# An antibody Fv against AB1gp38

A tyrosine sits on a loop of the target, AB1gp38, just beyond a pair of aspartates, offering a binder both an aromatic face and a hydroxyl group.

Target sequence: MTQSYSKDEMKEKFLSGMRCLVDYWSKQAGSDKDKLEGLSHSILCMIDGVSSAMPCAIDLVLRPHPDDKQYHIDNEEQWVEDGMCINDDVYLHEGFYK

Starting Fv: VH: QVQLQESGPGLVKPSETLSLTCTVSGFSVSDQYWHWVRQAPGKGLEWLGVIRRRGRTTYNTPFTSRLTISVDTSKNQFSLKLSSVTAADTAVYYCAREPESYFDHWGQGTLVTVSS VL: EIVLTQSPDFQSVTPKEKVTITCRASQSVFLLLHWYQQKPDQSPKLLIKHTSTLQSGIPSRFSGSGSGTDFTLTINSLEAEDAATYYCQQTVSSPWTFGQGTKLEIK

Predicted starting complex, target first:
């Protein structure tokens, strides 16, 4: 018999993965900046679904306030389209180090 | 324990398609990133490409028009097809698992010779 | 494409001695530099990940250091079974690339 993960289980997997990465990178040699960048890259790996900490990839979907689009159009400014996923066509960890 | 095993024909004729399969045991093929790497006789390692969750692929630039990597979750396998091969494609082909930007498990490798 | 240049290409070394292999990247790879060992007729084996983290099951005589563009693999007391070819690898940008390899032989 199989069951899906609950929302609470997935939240805990994500948070636990984050804590494990902090522990891992805090123990690495190198400058503080090197380690913070390594941690950031590993978190993006987890989001992109390359890490075993998560059983799936995570989509980063943009959710602007419903009123923002028209407000910005009225002011001749750029706006954020609702529902745009920023990591479904590229992997964010691969672009982290420029 | 995680194991990877390459299989496929060891001899391929020029202009034909090289086709290899990596069988994964001890781990689900759908839960990781899977790579192909090759090594021409007496030469170094050359990364070919990766297939990720959701079937997304990235290929090394020289191979973008010829290489296809795919996954078959029902058989717990992923595969490589390299079209229009020449003698330059003669190499040992490895499959590899990537848990976080490094390869922690490699297949034993299979030699593919491109010859008439 | 990031080019990794290892030095030396080949080294004949005496058991029990310290061996140092270098890897220089054409641009920064930060800490995303890994080391593999390949013995004749075998697949590569991960030794060190993220510059300095020893993979489980690898002897403590192996160590790695560096950052940015200059990296070092060190074998503090060489043993006969360490005769192999060693490769560095960067995974900061696609395409992922390997160094040309360093072959170690025992005198």
């Amino acid at each position: 018999m199989t069951q899906s993960y609950s929302k609470d289980e997935m939240k805990e997997k994500f948070l636990s993965g984050m804590r494990c990465l902090v522990d891992y990178w805090s123990k690495q040699a190198g400058s503080d900046k090197d380690k913070l960048e390594g941690l950031s890259h590993s978190i993006l790996c987890m989001i992109d679904g390359v890490s075993s900490a998560m059983p799936c990839a995570i989509d980063l979907v943009l959710r602007p306030h419903p009123d923002d689009k028209q407000y910005h159009i009225d002011n001749e400014e750029q706006w954020v389209e609702d529902g745009m996923c920023i990591n479904d066509d590229v992997y964010l960890h691969e672009g982290f180090y420029k | 324990q995680v194991q990877l095993q390459e299989s496929g024909p060891g001899l391929v004729k020029p202009s034909e398609t090289l086709s290899l399969t990596c069988t994964v045991s001890g781990f689900s093929v759908s839960d990781q990133y899977w790579h192909w790497v090759r090594q021409a006789p007496g030469k170094g390692l050359e990364w070919l490409g990766v297939i990720r969750r959701r079937g997304r692929t990235t290929y090394n630039t020289p191979f973008t028009s010829r290489l296809t990597i795919s996954v078959d979750t029902s058989k717990n396998q992923f595969s490589l097809k390299l079209s229009s091969v020449t003698a330059a494609d003669t190499a040992v082909y490895y499959c590899a698992r990537e848990p976080e930007s490094y390869f922690d498990h490699w297949g034993q490798g299979t030699l593919v010779t491109v010859s008439s | 494409e990031i080019v990794l240049t290892q030095s030396p290409d080949f080294q004949s070394v005496t058991p029990k001695e310290k061996v140092t292999i270098t890897c220089r990247a054409s641009q920064s790879v930060f800490l995303l530099l890994h080391w593999y060992q390949q013995k004749p007729d075998q697949s590569p084996k991960l030794l060190i990940k993220h510059t300095s983290t020893l993979q489980s099951g690898i002897p403590s005589r192996f160590s790695g250091s560096g950052s940015g563009t200059d990296f070092t693999l060190t074998i503090n007391s060489l043993e006969a079974e360490d005769a192999a070819t060693y490769y560095c690898q960067q995974t900061v940008s696609s395409p992922w690339t390997f160094g040309q390899g360093t072959k170690l032989e025992i005198k």

Structures and binding effects here are a prediction model's plausible estimates, not measurements. Numbering is sequential along each chain. Each round alters the template, the best design so far, and is compared with it.

## Round 1

The light chain takes phenylalanine in place of Leu31, whose contacts are unknown because the starting Fv cannot be placed reliably on the target. The variant is expected to be a weaker binder, though with some doubt, and is dropped. Its placement is also uncertain, so contacts offer no explanation.

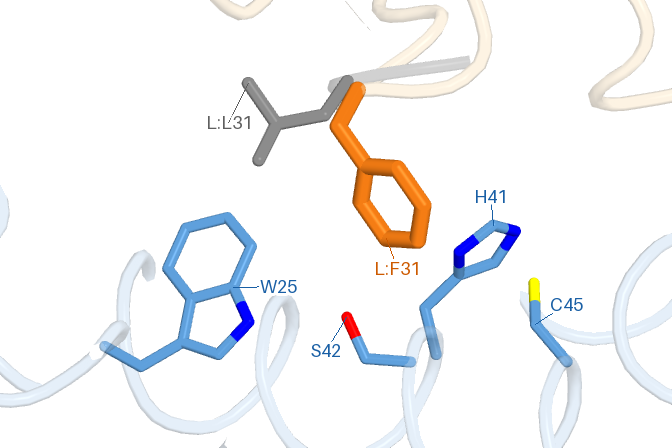
Light-chain phenylalanine (orange) in place of Leu31 (gray), with target Trp25, His41, Ser42 and Cys45 (blue), the old binder overlaid on the new pose. In every panel, a dashed line is a polar contact in that particular model; the text follows the consensus of the predictions, so the two can differ.

## Round 2

The heavy chain receives tryptophan in place of Tyr33 and glycine in place of Arg54, neither with known partners. A weaker binder is expected, and the template stands. No dependable binding mode emerges to show why.

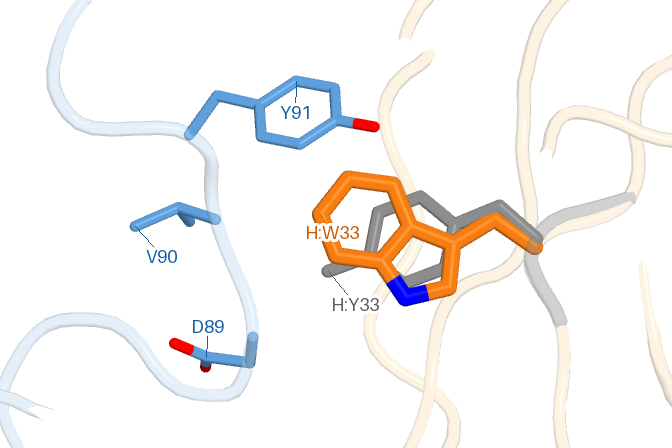
Heavy-chain tryptophan in place of Tyr33, with target Asp89, Val90 and Tyr91, the old binder overlaid on the new pose.

## Round 3

Methionines stand in place of heavy-chain Arg52 and Arg53, whose contacts are likewise undefined. The pair is expected to weaken binding and is discarded. Losing positive charge may matter against this acidic target, but the geometry remains unresolved.

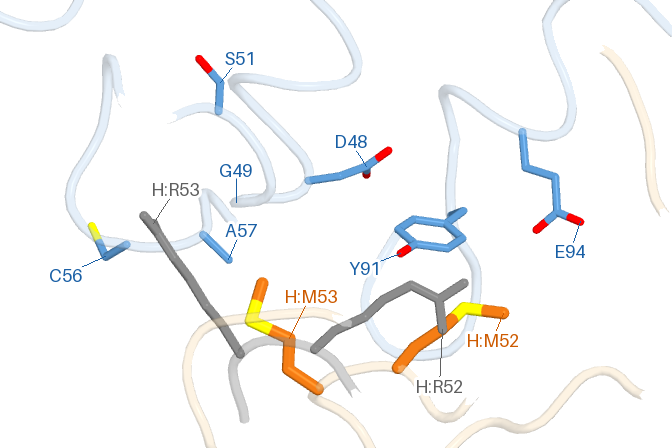
Heavy-chain methionines in place of Arg52 and Arg53, with target Asp48, Tyr91 and Glu94.

## Round 4

The substitution is arginine in place of heavy-chain Asp31, again without established contacts. This design is expected to be a stronger binder and becomes the template. The Fv now has a credible placement, with the arginine grazing target Gly49, Val50, Ser52, Met54 and Pro55. Longer reach, or removal of a negative charge, may explain the gain.

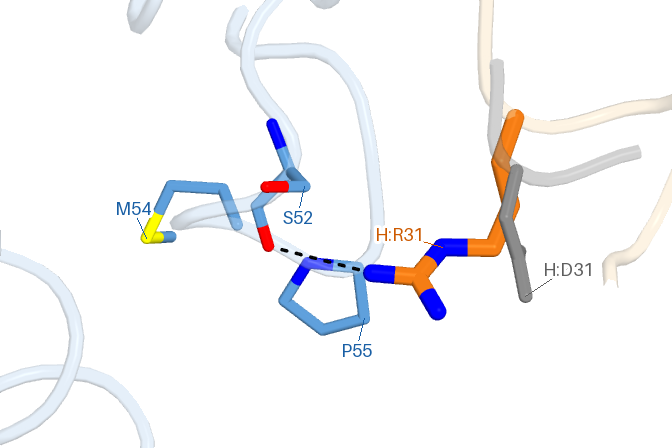
Heavy-chain arginine in place of Asp31, with target Ser52, Met54 and Pro55.

## Round 5

Phenylalanine goes in place of light-chain Ser52, which brushes target Gln28 and Ala29. Predicted binding weakens, so serine stays. The ring rests on target Ala29, but this loop probably suits a small polar neighbor better.

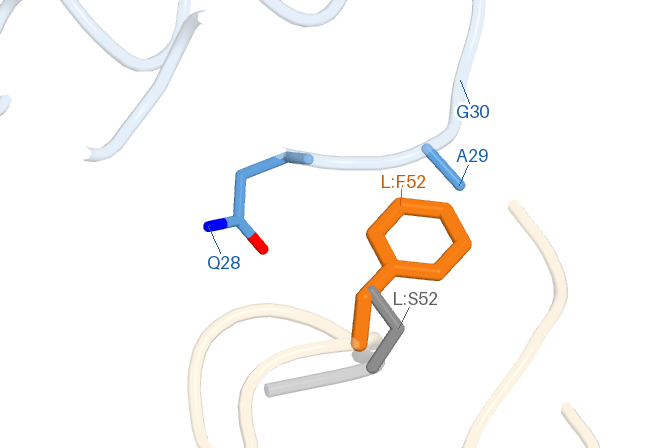
Light-chain phenylalanine in place of Ser52, with target Gln28, Ala29 and Gly30.

## Round 6

Leucine comes in place of heavy-chain Glu100, which hydrogen-bonds to target Ser42 and lies against Cys45. The light chain takes glycine in place of His50, which hydrogen-bonds to target Tyr24 and meets Trp25, and proline in place of Val92, which touches target Tyr97.

The result is expected to be a far weaker binder and is set aside. It no longer docks convincingly, presumably because several supports vanish together.

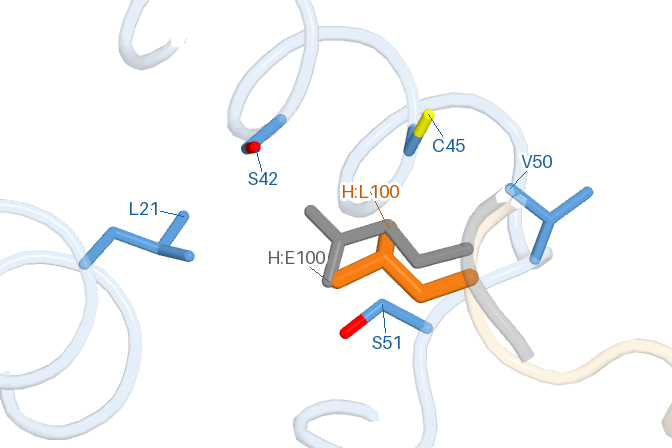
Heavy-chain leucine in place of Glu100, with target Leu21, Ser42, Cys45 and Val50.

## Round 7

The heavy chain takes methionine in place of Arg31, which skims the target loop from Gly49 to Pro55, and glutamate in place of Pro99, which just reaches target Val50 and Ser51. A far stronger binder is expected, and both substitutions enter the template.

Methionine settles against target Pro55. Glutamate lies along target Ser51 and Ser52, hydrogen-bonding to the latter's side chain and backbone. Heavy-chain Gln32 now presses on target Val50 and shifts its hydrogen bond from that residue's backbone to Ser51's, while heavy-chain Tyr33 bonds to the target Asp48 backbone. The whole loop seems better gripped, though neither substitution is tested alone.

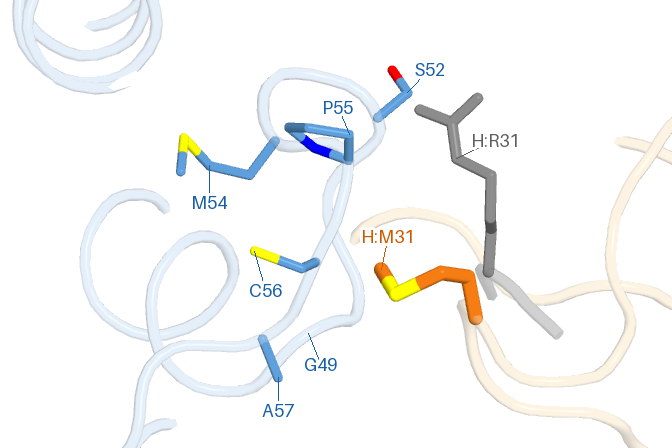
Heavy-chain methionine in place of Arg31, with target Gly49, Met54, Pro55 and Cys56.

## Round 8

The heavy chain has arginine in place of Met31, which contacts target Pro55, and phenylalanine in place of Tyr33, which touches target Val50 and His93 and bonds to the Asp48 backbone. Expected binding is about the same, and the template is kept.

Arginine retains target Pro55 and hydrogen-bonds to the Met54 backbone. Phenylalanine loses the hydroxyl's bond but adds target Tyr91. Either both substitutions are tolerated or their effects cancel.

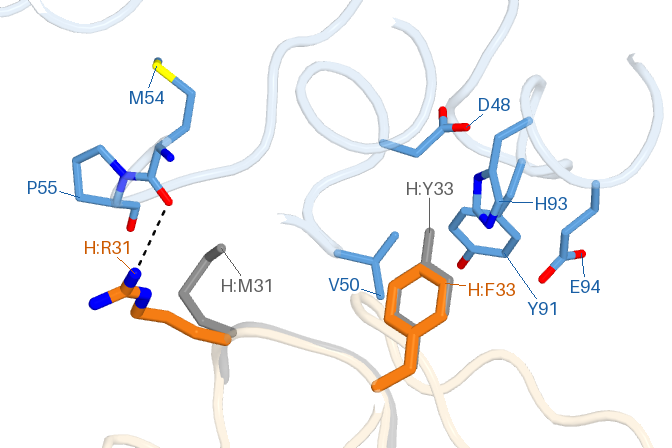
Heavy-chain arginine in place of Met31 and phenylalanine in place of Tyr33, with target Val50, Pro55, Tyr91 and His93.

## Round 9

Serines go in place of heavy-chain Met31, which rests on target Pro55, and heavy-chain Arg56, which lies against target Asp89 and Tyr91. Isoleucine goes in place of light-chain Phe30, a partner of target Tyr97. This combination is expected to bind far more weakly and is not retained.

Heavy-chain Ser31 only grazes target Gly49, heavy-chain Ser56 bonds to the target Asp89 backbone, and the isoleucine meets target Asp34 and Tyr97. Heavy-chain Gln32 loses its packing against target Val50 and its bond to Ser51. A looser grip on that loop is a plausible cause.

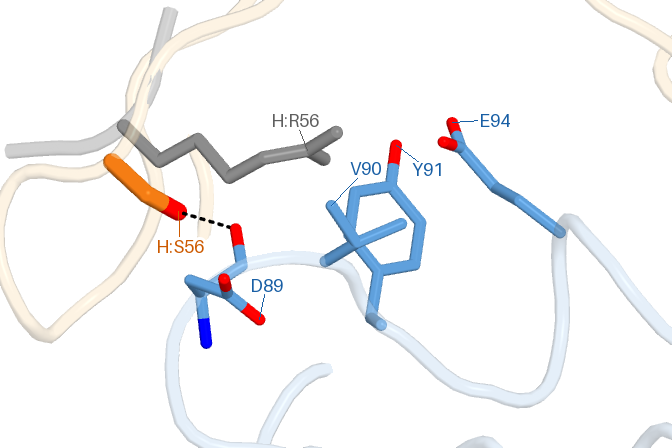
Heavy-chain serine in place of Arg56, with target Asp89, Val90, Tyr91 and Glu94.

## Round 10

The light chain receives phenylalanine in place of Leu32, which contacts target His41 and Tyr97. A comparable binder is expected, so leucine remains. The ring keeps those partners and adds target Trp25 and Gly38, suggesting spare room that there is little benefit in filling.

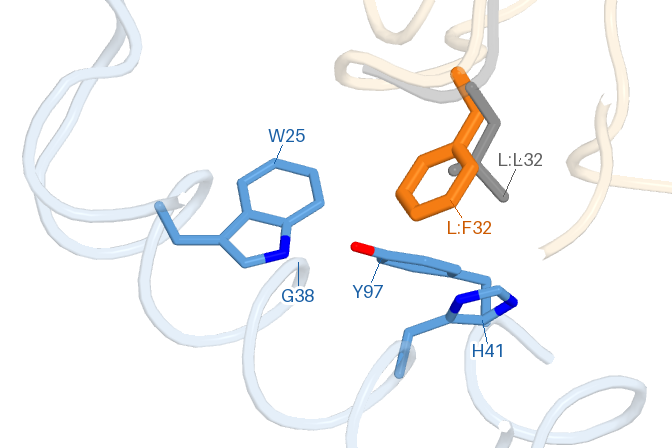
Light-chain phenylalanine in place of Leu32, with target Trp25, Gly38, His41 and Tyr97.

## Round 11

Valine stands in place of heavy-chain Tyr33, which spans target Val50, His93 and the Asp48 backbone. The variant is expected to be a weaker binder, leaving the template unchanged. Valine keeps only target Val50. Heavy-chain Gln32 loosens as in round 9, and heavy-chain Arg52 stops packing against target Glu94. The ring probably supports its neighbors as well as covering the target.

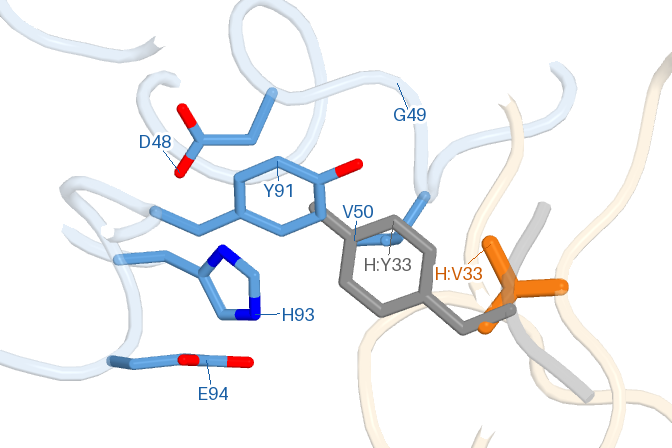
Heavy-chain valine in place of Tyr33, with target Asp48, Val50, His93 and Glu94.

## Round 12

Lysine comes in place of light-chain Phe30, which leans on target Tyr97. Predicted affinity hardly moves, and phenylalanine stays. Lysine preserves that contact and forms a salt bridge with target Glu37, which may merely repay the cost of shedding water from the charges.

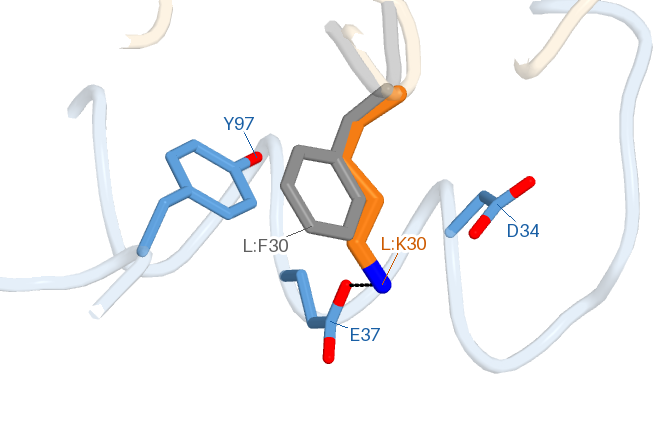
Light-chain lysine in place of Phe30, with target Asp34, Glu37 and Tyr97.

## Round 13

Glutamate goes in place of heavy-chain Ser101, which lightly touches target His41 and His93, and leucine in place of light-chain Phe30, beside target Tyr97. The expectation is a far weaker binder, and neither is kept.

Glutamate presses against both histidines and hydrogen-bonds to target His41, while leucine retains Tyr97. However, light-chain Leu31 loses target Asp34, and light-chain Leu32 loses target His41. The larger, charged glutamate may displace the light chain, although its effect is not isolated.

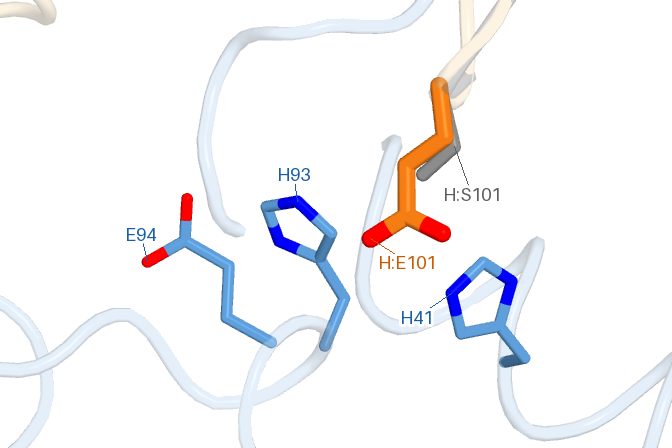
Heavy-chain glutamate in place of Ser101, with target His41, His93 and Glu94.

## Round 14

The heavy chain takes phenylalanine in place of Tyr33, which contacts target Asp48, Val50 and His93, and serine in place of Arg56, which contacts target Asp89 and Tyr91. The light chain takes glycine in place of Thr53, which hydrogen-bonds to target Tyr24 and Gln28. Together they are expected to make a stronger binder, and all three join the template.

Phenylalanine sits against target Val50, Tyr91 and His93, serine skims Tyr91, and glycine's backbone bonds to Gln28. Heavy-chain Arg54 gains bonds to the backbone of target Asn87 and Asp88. Heavy-chain Arg53 gains target Gly49 but gives up polar links to Asp48, Asp59 and Asn87. The benefit may lie in this rearrangement, and no single substitution can claim it.

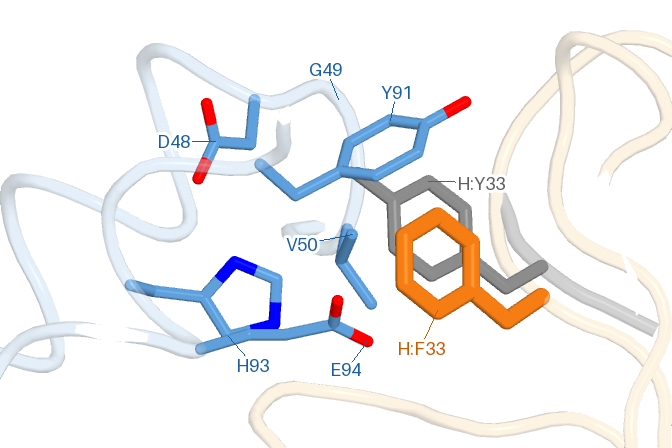
Heavy-chain phenylalanine in place of Tyr33, with target Asp48, Val50, Tyr91 and His93.

## Round 15

Asparagine stands in place of heavy-chain Phe33, which nestles among target Val50, Tyr91 and His93. Weaker binding is expected, so phenylalanine remains. Asparagine hydrogen-bonds to target Tyr91, apparently too little to replace the ring's packing.

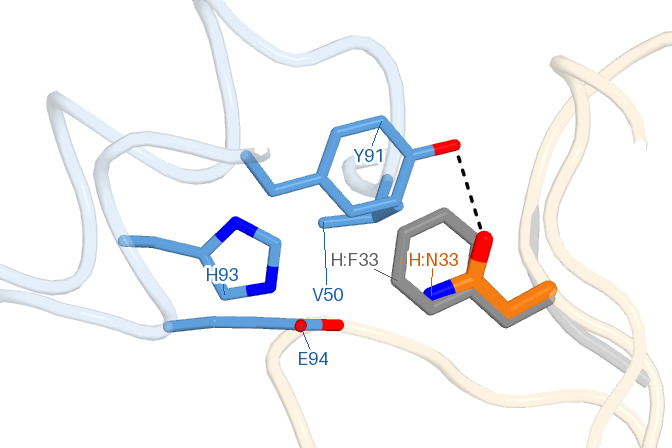
Heavy-chain asparagine in place of Phe33, with target Val50, Tyr91, His93 and Glu94.

## What AB1gp38 wants from a binder

The best design comes from round 14 and is expected to be a far stronger binder than the start. It carries heavy-chain Met31, Phe33, Ser56 and Glu99, and light-chain Gly53.

Final Fv: VH: QVQLQESGPGLVKPSETLSLTCTVSGFSVSMQFWHWVRQAPGKGLEWLGVIRRRGSTTYNTPFTSRLTISVDTSKNQFSLKLSSVTAADTAVYYCAREEESYFDHWGQGTLVTVSS VL: EIVLTQSPDFQSVTPKEKVTITCRASQSVFLLLHWYQQKPDQSPKLLIKHTSGLQSGIPSRFSGSGSGTDFTLTINSLEAEDAATYYCQQTVSSPWTFGQGTKLEIK

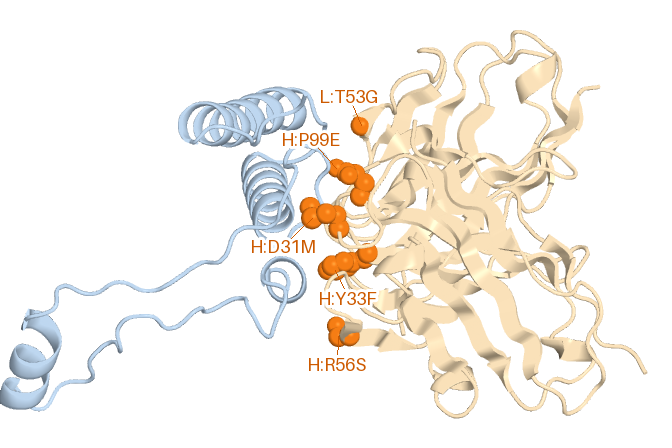
The final complex, with the target pale blue, the binder pale orange and side chains that differ from the start as orange spheres.

The predictions favor an aromatic ring at heavy-chain 33, against target Val50, Tyr91 and His93. Along the target loop from Gly49 to Pro55, they favor methionine or arginine at heavy-chain 31, together with heavy-chain Glu99 as a hydrogen-bond acceptor. Heavy-chain Gln32 and Glu100 bond to that loop's backbone, while heavy-chain arginines 52 to 54 gather around target Tyr91, the first forming a salt bridge with Glu94.

In the modelled light chain, His50 and Leu31 cover the target helix face around Trp25. Near target Tyr97 there is latitude: light-chain 30 accepts phenylalanine or lysine, and 32 accepts leucine or phenylalanine.

The predictions disfavor aspartate at heavy-chain 31, valine or asparagine at heavy-chain 33, and a bulky ring at light-chain 52. On the less direct evidence of combined substitutions, they also discourage replacing heavy-chain Glu100 or arginines 52 to 54, shortening heavy-chain 31 to serine, and putting glutamate at heavy-chain 101.